# Designing a minibinder against a Trm112 family protein

This site on a gammaproteobacterial Trm112 family protein posed a problem of mixed chemistry. Isoleucine, leucine, methionine and proline offered a greasy surface, but charged side chains and backbone polar groups lay among them. A binder had to cover the former while leaving the latter either water or a suitable partner.

Target sequence: MKSEIISILRCPHTGEELTLFLLKDYKNRQNNNLENKLNIIKKHCVLNQLSKVLYNSSLTFLYPVIDEIPMLDPSKAIPIGSNS

Starting binder, 94 residues: SIVRKFKEALEWARDFREKVVKTSDNPWIDITALLLQLRNIGREMKKVLKKEKGLSKKEKKELKKLIKENEKLFKEYKKEAKEYKKEYEKKKSQ

In silico complex, binder last:
Amino acid sequence: MKSEIISILRCPHTGEELTLFLLKDYKNRQNNNLENKLNIIKKHCVLNQLSKVLYNSSLTFLYPVIDEIPMLDPSKAIPIGSNS
Amino acid sequence: SIVRKFKEALEWARDFREKVVKTSDNPWIDITALLLQLRNIGREMKKVLKKEKGLSKKEKKELKKLIKENEKLFKEYKKEAKEYKKEYEKKKSQ
């Protein structure tokens, strides 16, 4: 299963573990019913038209998953800001 | 299984090299990231082999083959990275 390899792969920028996010699991939920972390990821997925992404533990980068391939190219990482 | 997980990780590495690195605007940066992932995959396989908990004789043999395959891929892609480094440094100096 391709999801099983996520535990082996690491963020190319920070070396952190990665976690899978599927937009379809949160598409029908209102933002005020989600944790802040999930809201940030959801917003970036909607903005970038992505249905499946990986995020690092520090929540500083997202990586698209396209055709079941984690796109762990550092130049295409989507930087995400933390709330101040 | 743990062996299948590592087989799929090496399949990812080959797919990433073929579909992402070879078509990249900056293949030096992308192949460098791939080499780091291959190093981590190899390290994790060696950790699992060293602990030996829950592994059959067949699984140990298969894992050793995967470790050798990982090392072969790393050597091959490191050679490709040297060529990509040359091209990257030429573009940077323009």
């Amino acid at each position: 299963m391709k999801s099983e390899i996520i535990s082996i792969l690491r963020c190319p920028h920070t070396g952190e573990e990665l976690t899978l996010f599927l937009l379809k699991d949160y598409k029908n939920r209102q933002n005020n019913n989600l944790e802040n972390k999930l809201n940030i990821i959801k917003k970036h997925c909607v903005l970038n038209q992505l249905s499946k992404v990986l995020y690092n533990s520090s929540l500083t980068f997202l990586y698209p998953v396209i055709d079941e391939i984690p796109m762990l190219d550092p130049s295409k990482a989507i930087p995400i800001g933390s709330n101040s | 299984s743990i062996v299948r997980k590592f087989k799929e990780a090496l399949e990812w590495a080959r797919d990433f090299r073929e579909k992402v690195v070879k078509t990249s605007d900056n293949p030096w940066i992308d192949i460098t990231a791939l080499l780091l992932q291959l190093r981590n995959i190899g390290r994790e396989m060696k950790k699992v082999l060293k602990k030996e908990k829950g592994l059959s004789k067949k699984e140990k043999k298969e894992l050793k083959k995967l470790i050798k395959e990982n090392e072969k891929l790393f050597k091959e892609y490191k050679k490709e990275a040297k060529e990509y480094k040359k091209e990257y440094e030429k573009k940077k100096s323009q």

All structures and binding outcomes described here were predicted by computer, and none was measured in an experiment.

In the starting binder's first helix, R4 paired with target E4, K5 and F6 lay against target I8, W12 sat among target I5, L9, P70 and L72, and F16 covered target M71, L72 and D73. The second helix reached target I8, R10, D73 and P74. Edits always refer to binder residues, and each variant was made from, and compared with, the best design so far.

1. E8→L, A33→G and N40→F left predicted affinity about the same. L8 rested against target K2 and E4, while G33 nearly lost touch with target P74. F40 traded a hydrogen bond to the backbone of target I8 for contact with target R10. Gains and losses may have cancelled, and the edits were not kept.

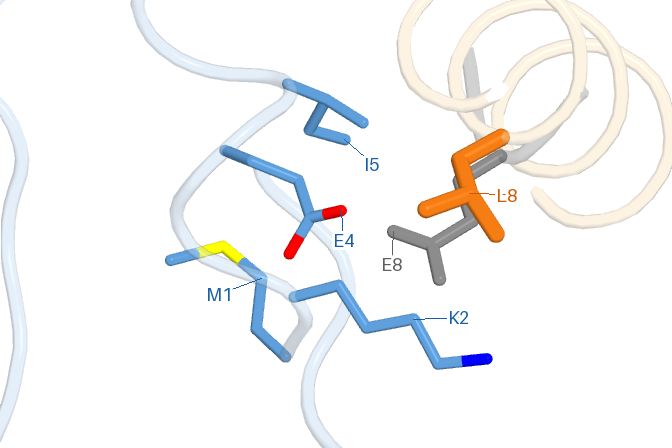
E8→L beside target M1, K2, E4 and I5, with the old side chain gray, the new one orange and target residues blue. Only one of the repeated predictions is pictured each time, with dashes for its possible hydrogen bonds; the text counts only contacts that most of the models share.

2. S1→R, V20→H and N40→V were predicted to weaken binding and were dropped. S1 had only grazed target E4, but V20 had lain against target M71 and D73, and N40 had bonded to the backbone of target I8. Valine's side chain cannot make that bond, a possible cost, although the variant could not be placed reliably.

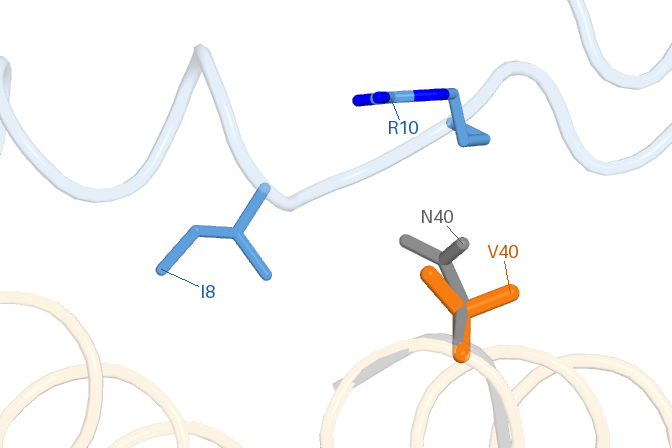
N40→V laid onto the earlier design's pose, near target I8 and R10.

3. With F6→Y, F16→Y and I29→R, predicted affinity fell. The original side chains had covered target I8, M71 to D73, and P74, respectively. Two hydroxyls and a charge may have been unwelcome on these largely nonpolar surfaces, but no dependable structure emerged to show it.

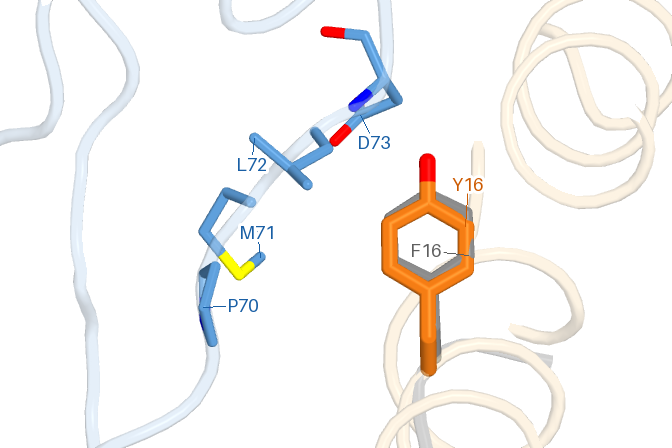
F16→Y with target P70, M71, L72 and D73.

4. F6→I, A9→M and I41→Q made the modelled interaction much weaker. F6 and I41 had met target I8 from different helices, with little A9 just reaching target I5 and I8. The new arrangement was uncertain, but methionine may have crowded this spot while the other edits thinned its hydrophobic cover.

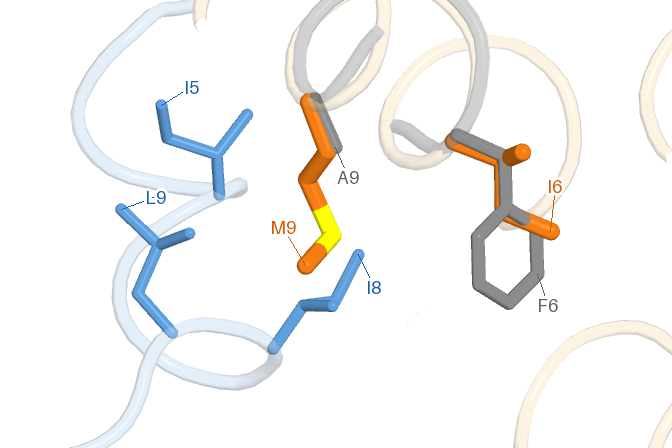
A9→M and F6→I superimposed on the earlier pose, with target I5, I8 and L9.

5. R4→W, K5→N and A9→S were predicted to impair binding. R4 had formed a salt bridge with target E4, and K5 had touched that residue while hydrogen-bonding to target S7. Removing two positive charges near a glutamate was a plausible cost, though the new contacts were unresolved.

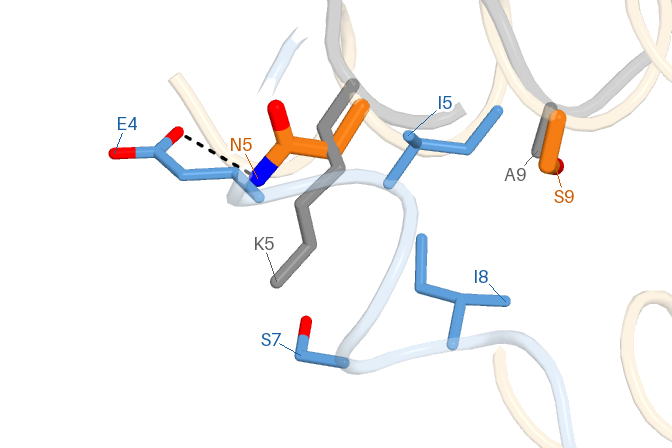
K5→N and A9→S near target E4, I5, S7 and I8.

6. After R4→D and F16→I, predicted affinity fell. Aspartate put a negative charge where arginine had paired with target E4, and isoleucine offered less surface than the ring that had spanned target M71 to D73. Either could have mattered, and the binder's position remained unclear.

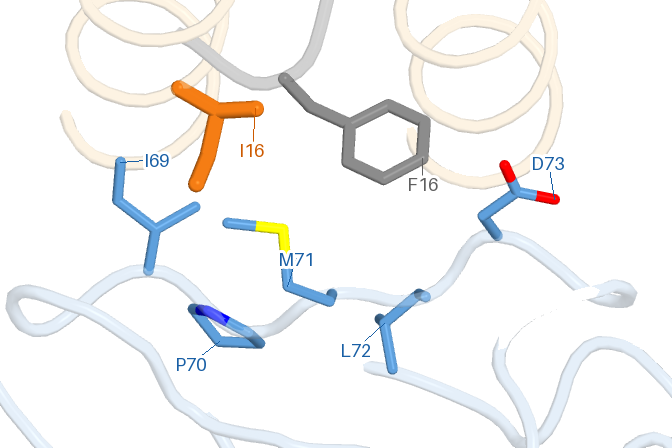
F16→I beside target I69 through D73.

7. S1→Y and F16→W were predicted to weaken binding. Both added bulk, one at the chain's tip near target E4 and the other against target M71 to D73. Tryptophan may have fitted that stretch poorly, but there was no trustworthy model of the complex.

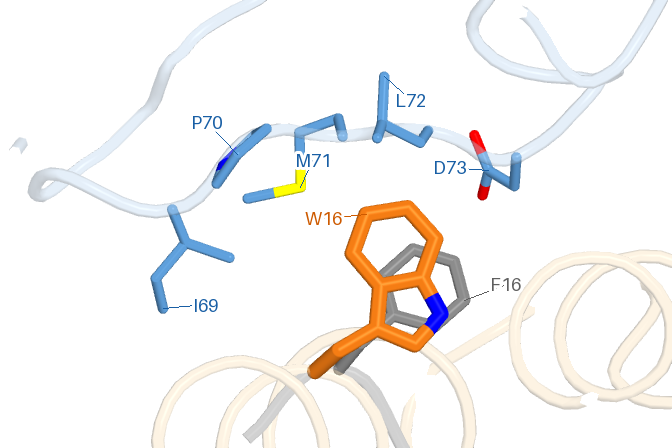
F16→W beside target I69 through D73.

8. The pair V20→H and I41→L gave a weaker modelled interaction. V20 had contacted target M71 and D73, and I41 target I8, but their replacements could not be located with confidence. Both variants carrying H20 fared worse, casting suspicion on this larger, more polar residue without isolating it.

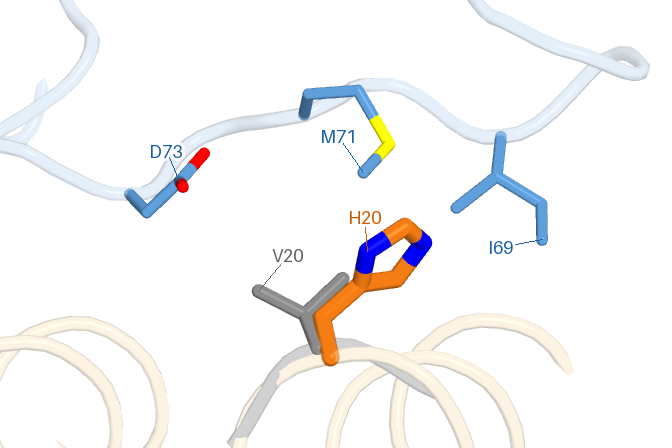
V20→H laid onto the earlier pose, with target I69, M71 and D73.

9. F16→R and D30→R made little difference to predicted binding. The binder shifted, bringing R16 against target E68 and I69. R30 formed a salt bridge with target D67, whereas D30 had sat near the like-charged target D73. Meanwhile K5 lost target E4 and S7, and W12 lost target L9, perhaps offsetting the gains. The starting design stayed in place.

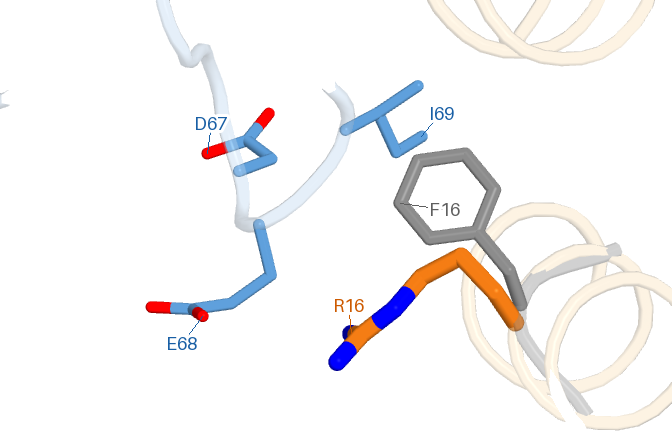
F16→R with target D67, E68 and I69, the old binder laid onto the new pose.

10. With W12→S, A33→M and N40→V, predicted affinity fell sharply. W12 had touched four nonpolar target residues and hydrogen-bonded to the backbone of target P70. Serine could hardly fill that space. However, A33's contact with target P74 and N40's backbone bond were also at stake, and no reliable structure was obtained.

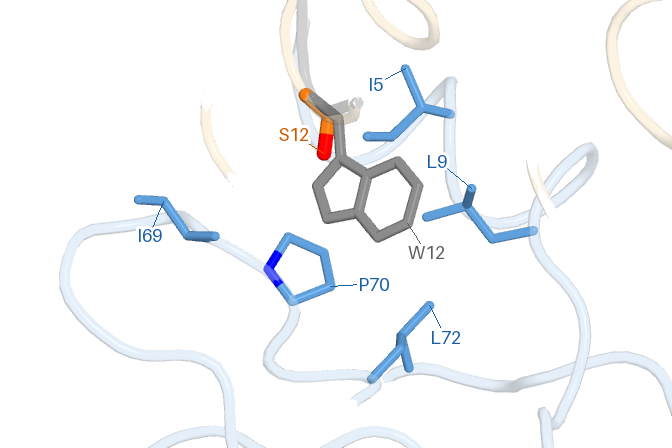
W12→S superimposed on the earlier pose, among target I5, L9, I69, P70 and L72.

11. E8→A and F16→N were predicted to strengthen binding greatly. N16 replaced the ring's packing with a hydrogen bond to target D73, while A8, like E8, only skimmed the target. Elsewhere K19 gained a salt bridge with target D67, and D30 a hydrogen bond to the backbone of target S75, though K5 lost its bond to target S7. The new polar pairings may have helped, as may removing a negative charge near target E4. This became the best design so far.

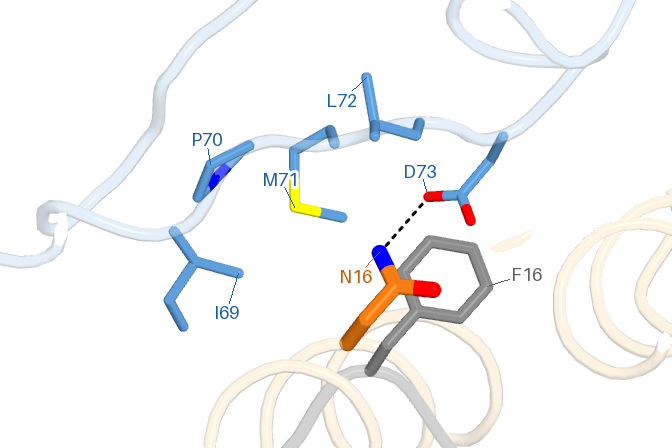
F16→N beside target I69 through D73.

12. E11→R, N40→K and I41→V left the modelled interaction far weaker and were discarded. E11 had formed a salt bridge with target K2, which arginine would be expected to repel. N40 had bonded to the backbone of target I8, a residue that I41 only brushed. Disrupted polar pairings were a plausible cause, although the variant's placement was uncertain.

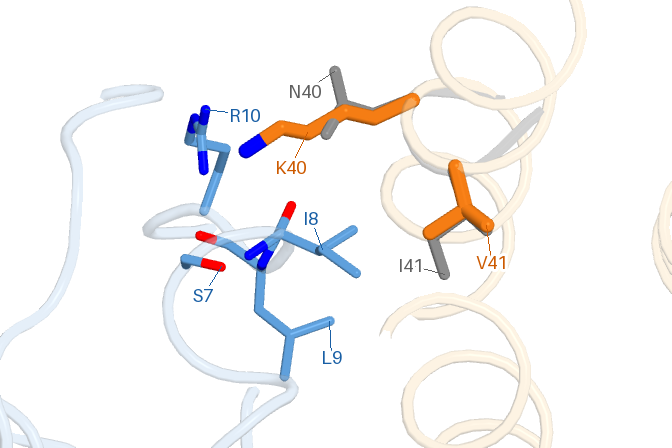
N40→K and I41→V laid onto the earlier pose, near target S7, I8, L9 and R10.

13. K5→L and N16→F were predicted to impair binding, and neither was kept. L5 touched target E4 and I5 instead of E4 and I8, with no charge to complement the glutamate. F16 again covered target M71 to D73, giving up asparagine's hydrogen bond, and D30 lost its bond to the backbone of target S75. Either edit could have been responsible.

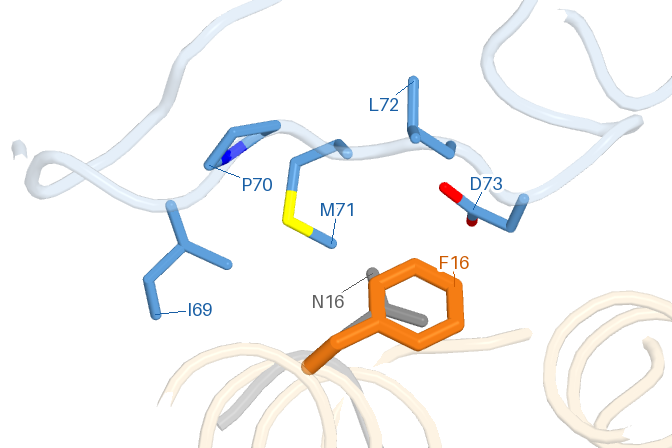
N16→F beside target I69 through D73.

14. With N16→F, D30→A and L36→M, predicted affinity rose. F16 exchanged the hydrogen bond for packing across target M71 to D73, while V20 gained contact with target M71 and Q37 with target L9. A30 gave up hydrogen bonds to target S75 but removed a negative charge beside target D73. M36 just reached target P12, where leucine had made no steady contact. Since N16→F also appeared in variant 13, its companions probably mattered, perhaps through relief of charge repulsion. All three edits were carried forward.

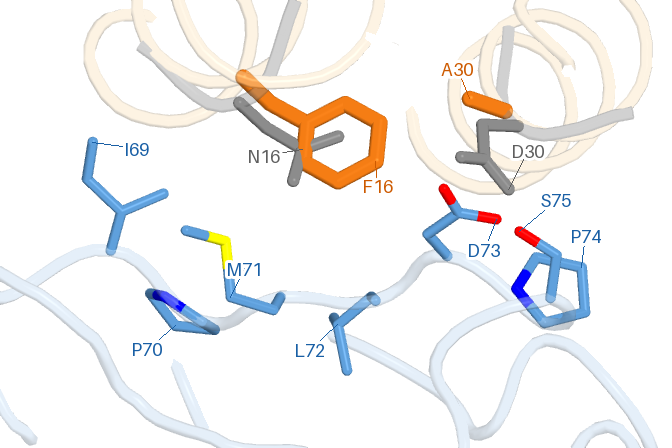
N16→F and D30→A along target I69 through S75.

15. W12→F, L35→R and N40→W left the modelled interaction about as strong as before and were not adopted. F12 retained target I5, L9 and P70 but lost target L72 and the backbone hydrogen bond. W40 exchanged its predecessor's bond to target I8 for contact with target R10 and G15, which may have compensated. Position 35 made no lasting contact in either form.

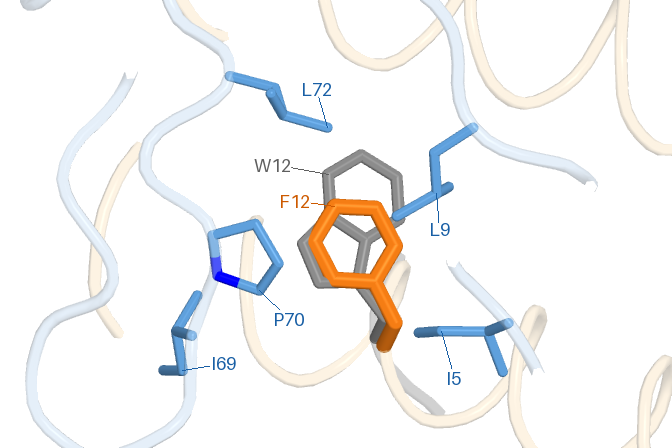
W12→F among target I5, L9, I69, P70 and L72.

16. W12→F, A33→W and I41→W were predicted to weaken binding greatly. F12 made the same contacts as in variant 15, pointing toward the added tryptophans. W33 met target P12 and L72 instead of P74. W41 still touched target I8, but F6 no longer did, and K5 and D15 lost target E4 and I69, respectively. Bulk on the second helix may have unseated the first.

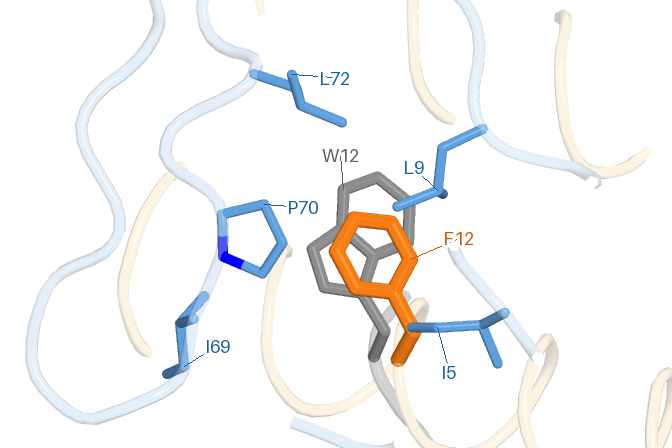
W12→F with target I5, L9, I69, P70 and L72.

17. After D15→K and I29→P, predicted affinity was essentially unchanged. K15 and P29 only grazed target I69 and P74, respectively, where their predecessors had packed, while A30 settled against target D73. The loosened contacts may have contributed little or been compensated. The edits were not kept.

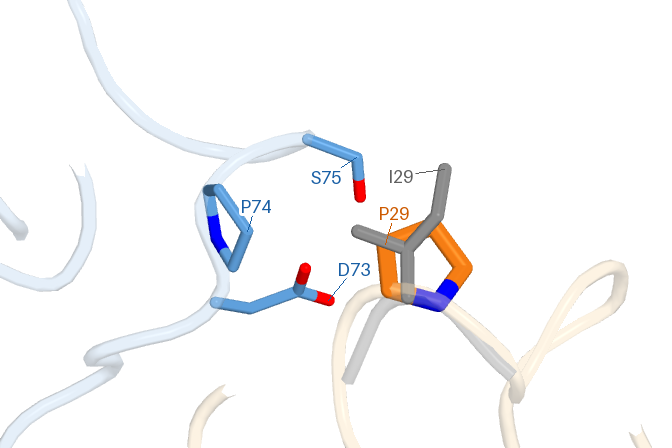
I29→P near target D73, P74 and S75.

The best design overall was variant 14, with a confidently modelled interface and much higher predicted affinity than the start. Because position 16 had returned to phenylalanine, it differed from the start only by E8→A, D30→A and L36→M.

Final binder: SIVRKFKAALEWARDFREKVVKTSDNPWIAITALLMQLRNIGREMKKVLKKEKGLSKKEKKELKKLIKENEKLFKEYKKEAKEYKKEYEKKKSQ

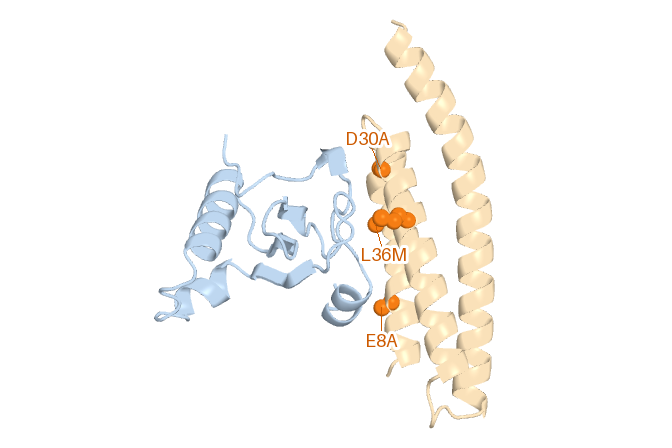
The final complex, with the target pale blue, the binder pale orange and the side chains of E8→A, D30→A and L36→M as orange spheres.

The predictions favored a hydrophobic centre: an aromatic residue at binder position 12 against target I5, L9 and P70, with binder F6 and I41 covering target I8 and V20 on target M71. Position 16 could pack as phenylalanine or hydrogen-bond to target D73 as asparagine, depending on the accompanying edits. Binder Q37 and N40 supplied amides for the target backbone, although aromatics at 40 were tolerated in combination. Around this centre, the predictions favored keeping binder R4, K5 and E11, with alanine replacing the acids at 8 and 30, near target E4 and D73.

They disfavored combinations containing serine at binder position 12, histidine at 20, large residues at 9 or 33, valine or lysine at 40, or tyrosine, isoleucine or tryptophan at 16, as well as every tested replacement of F6 or I41. All variants carried several edits, so these preferences for single positions remained inferences.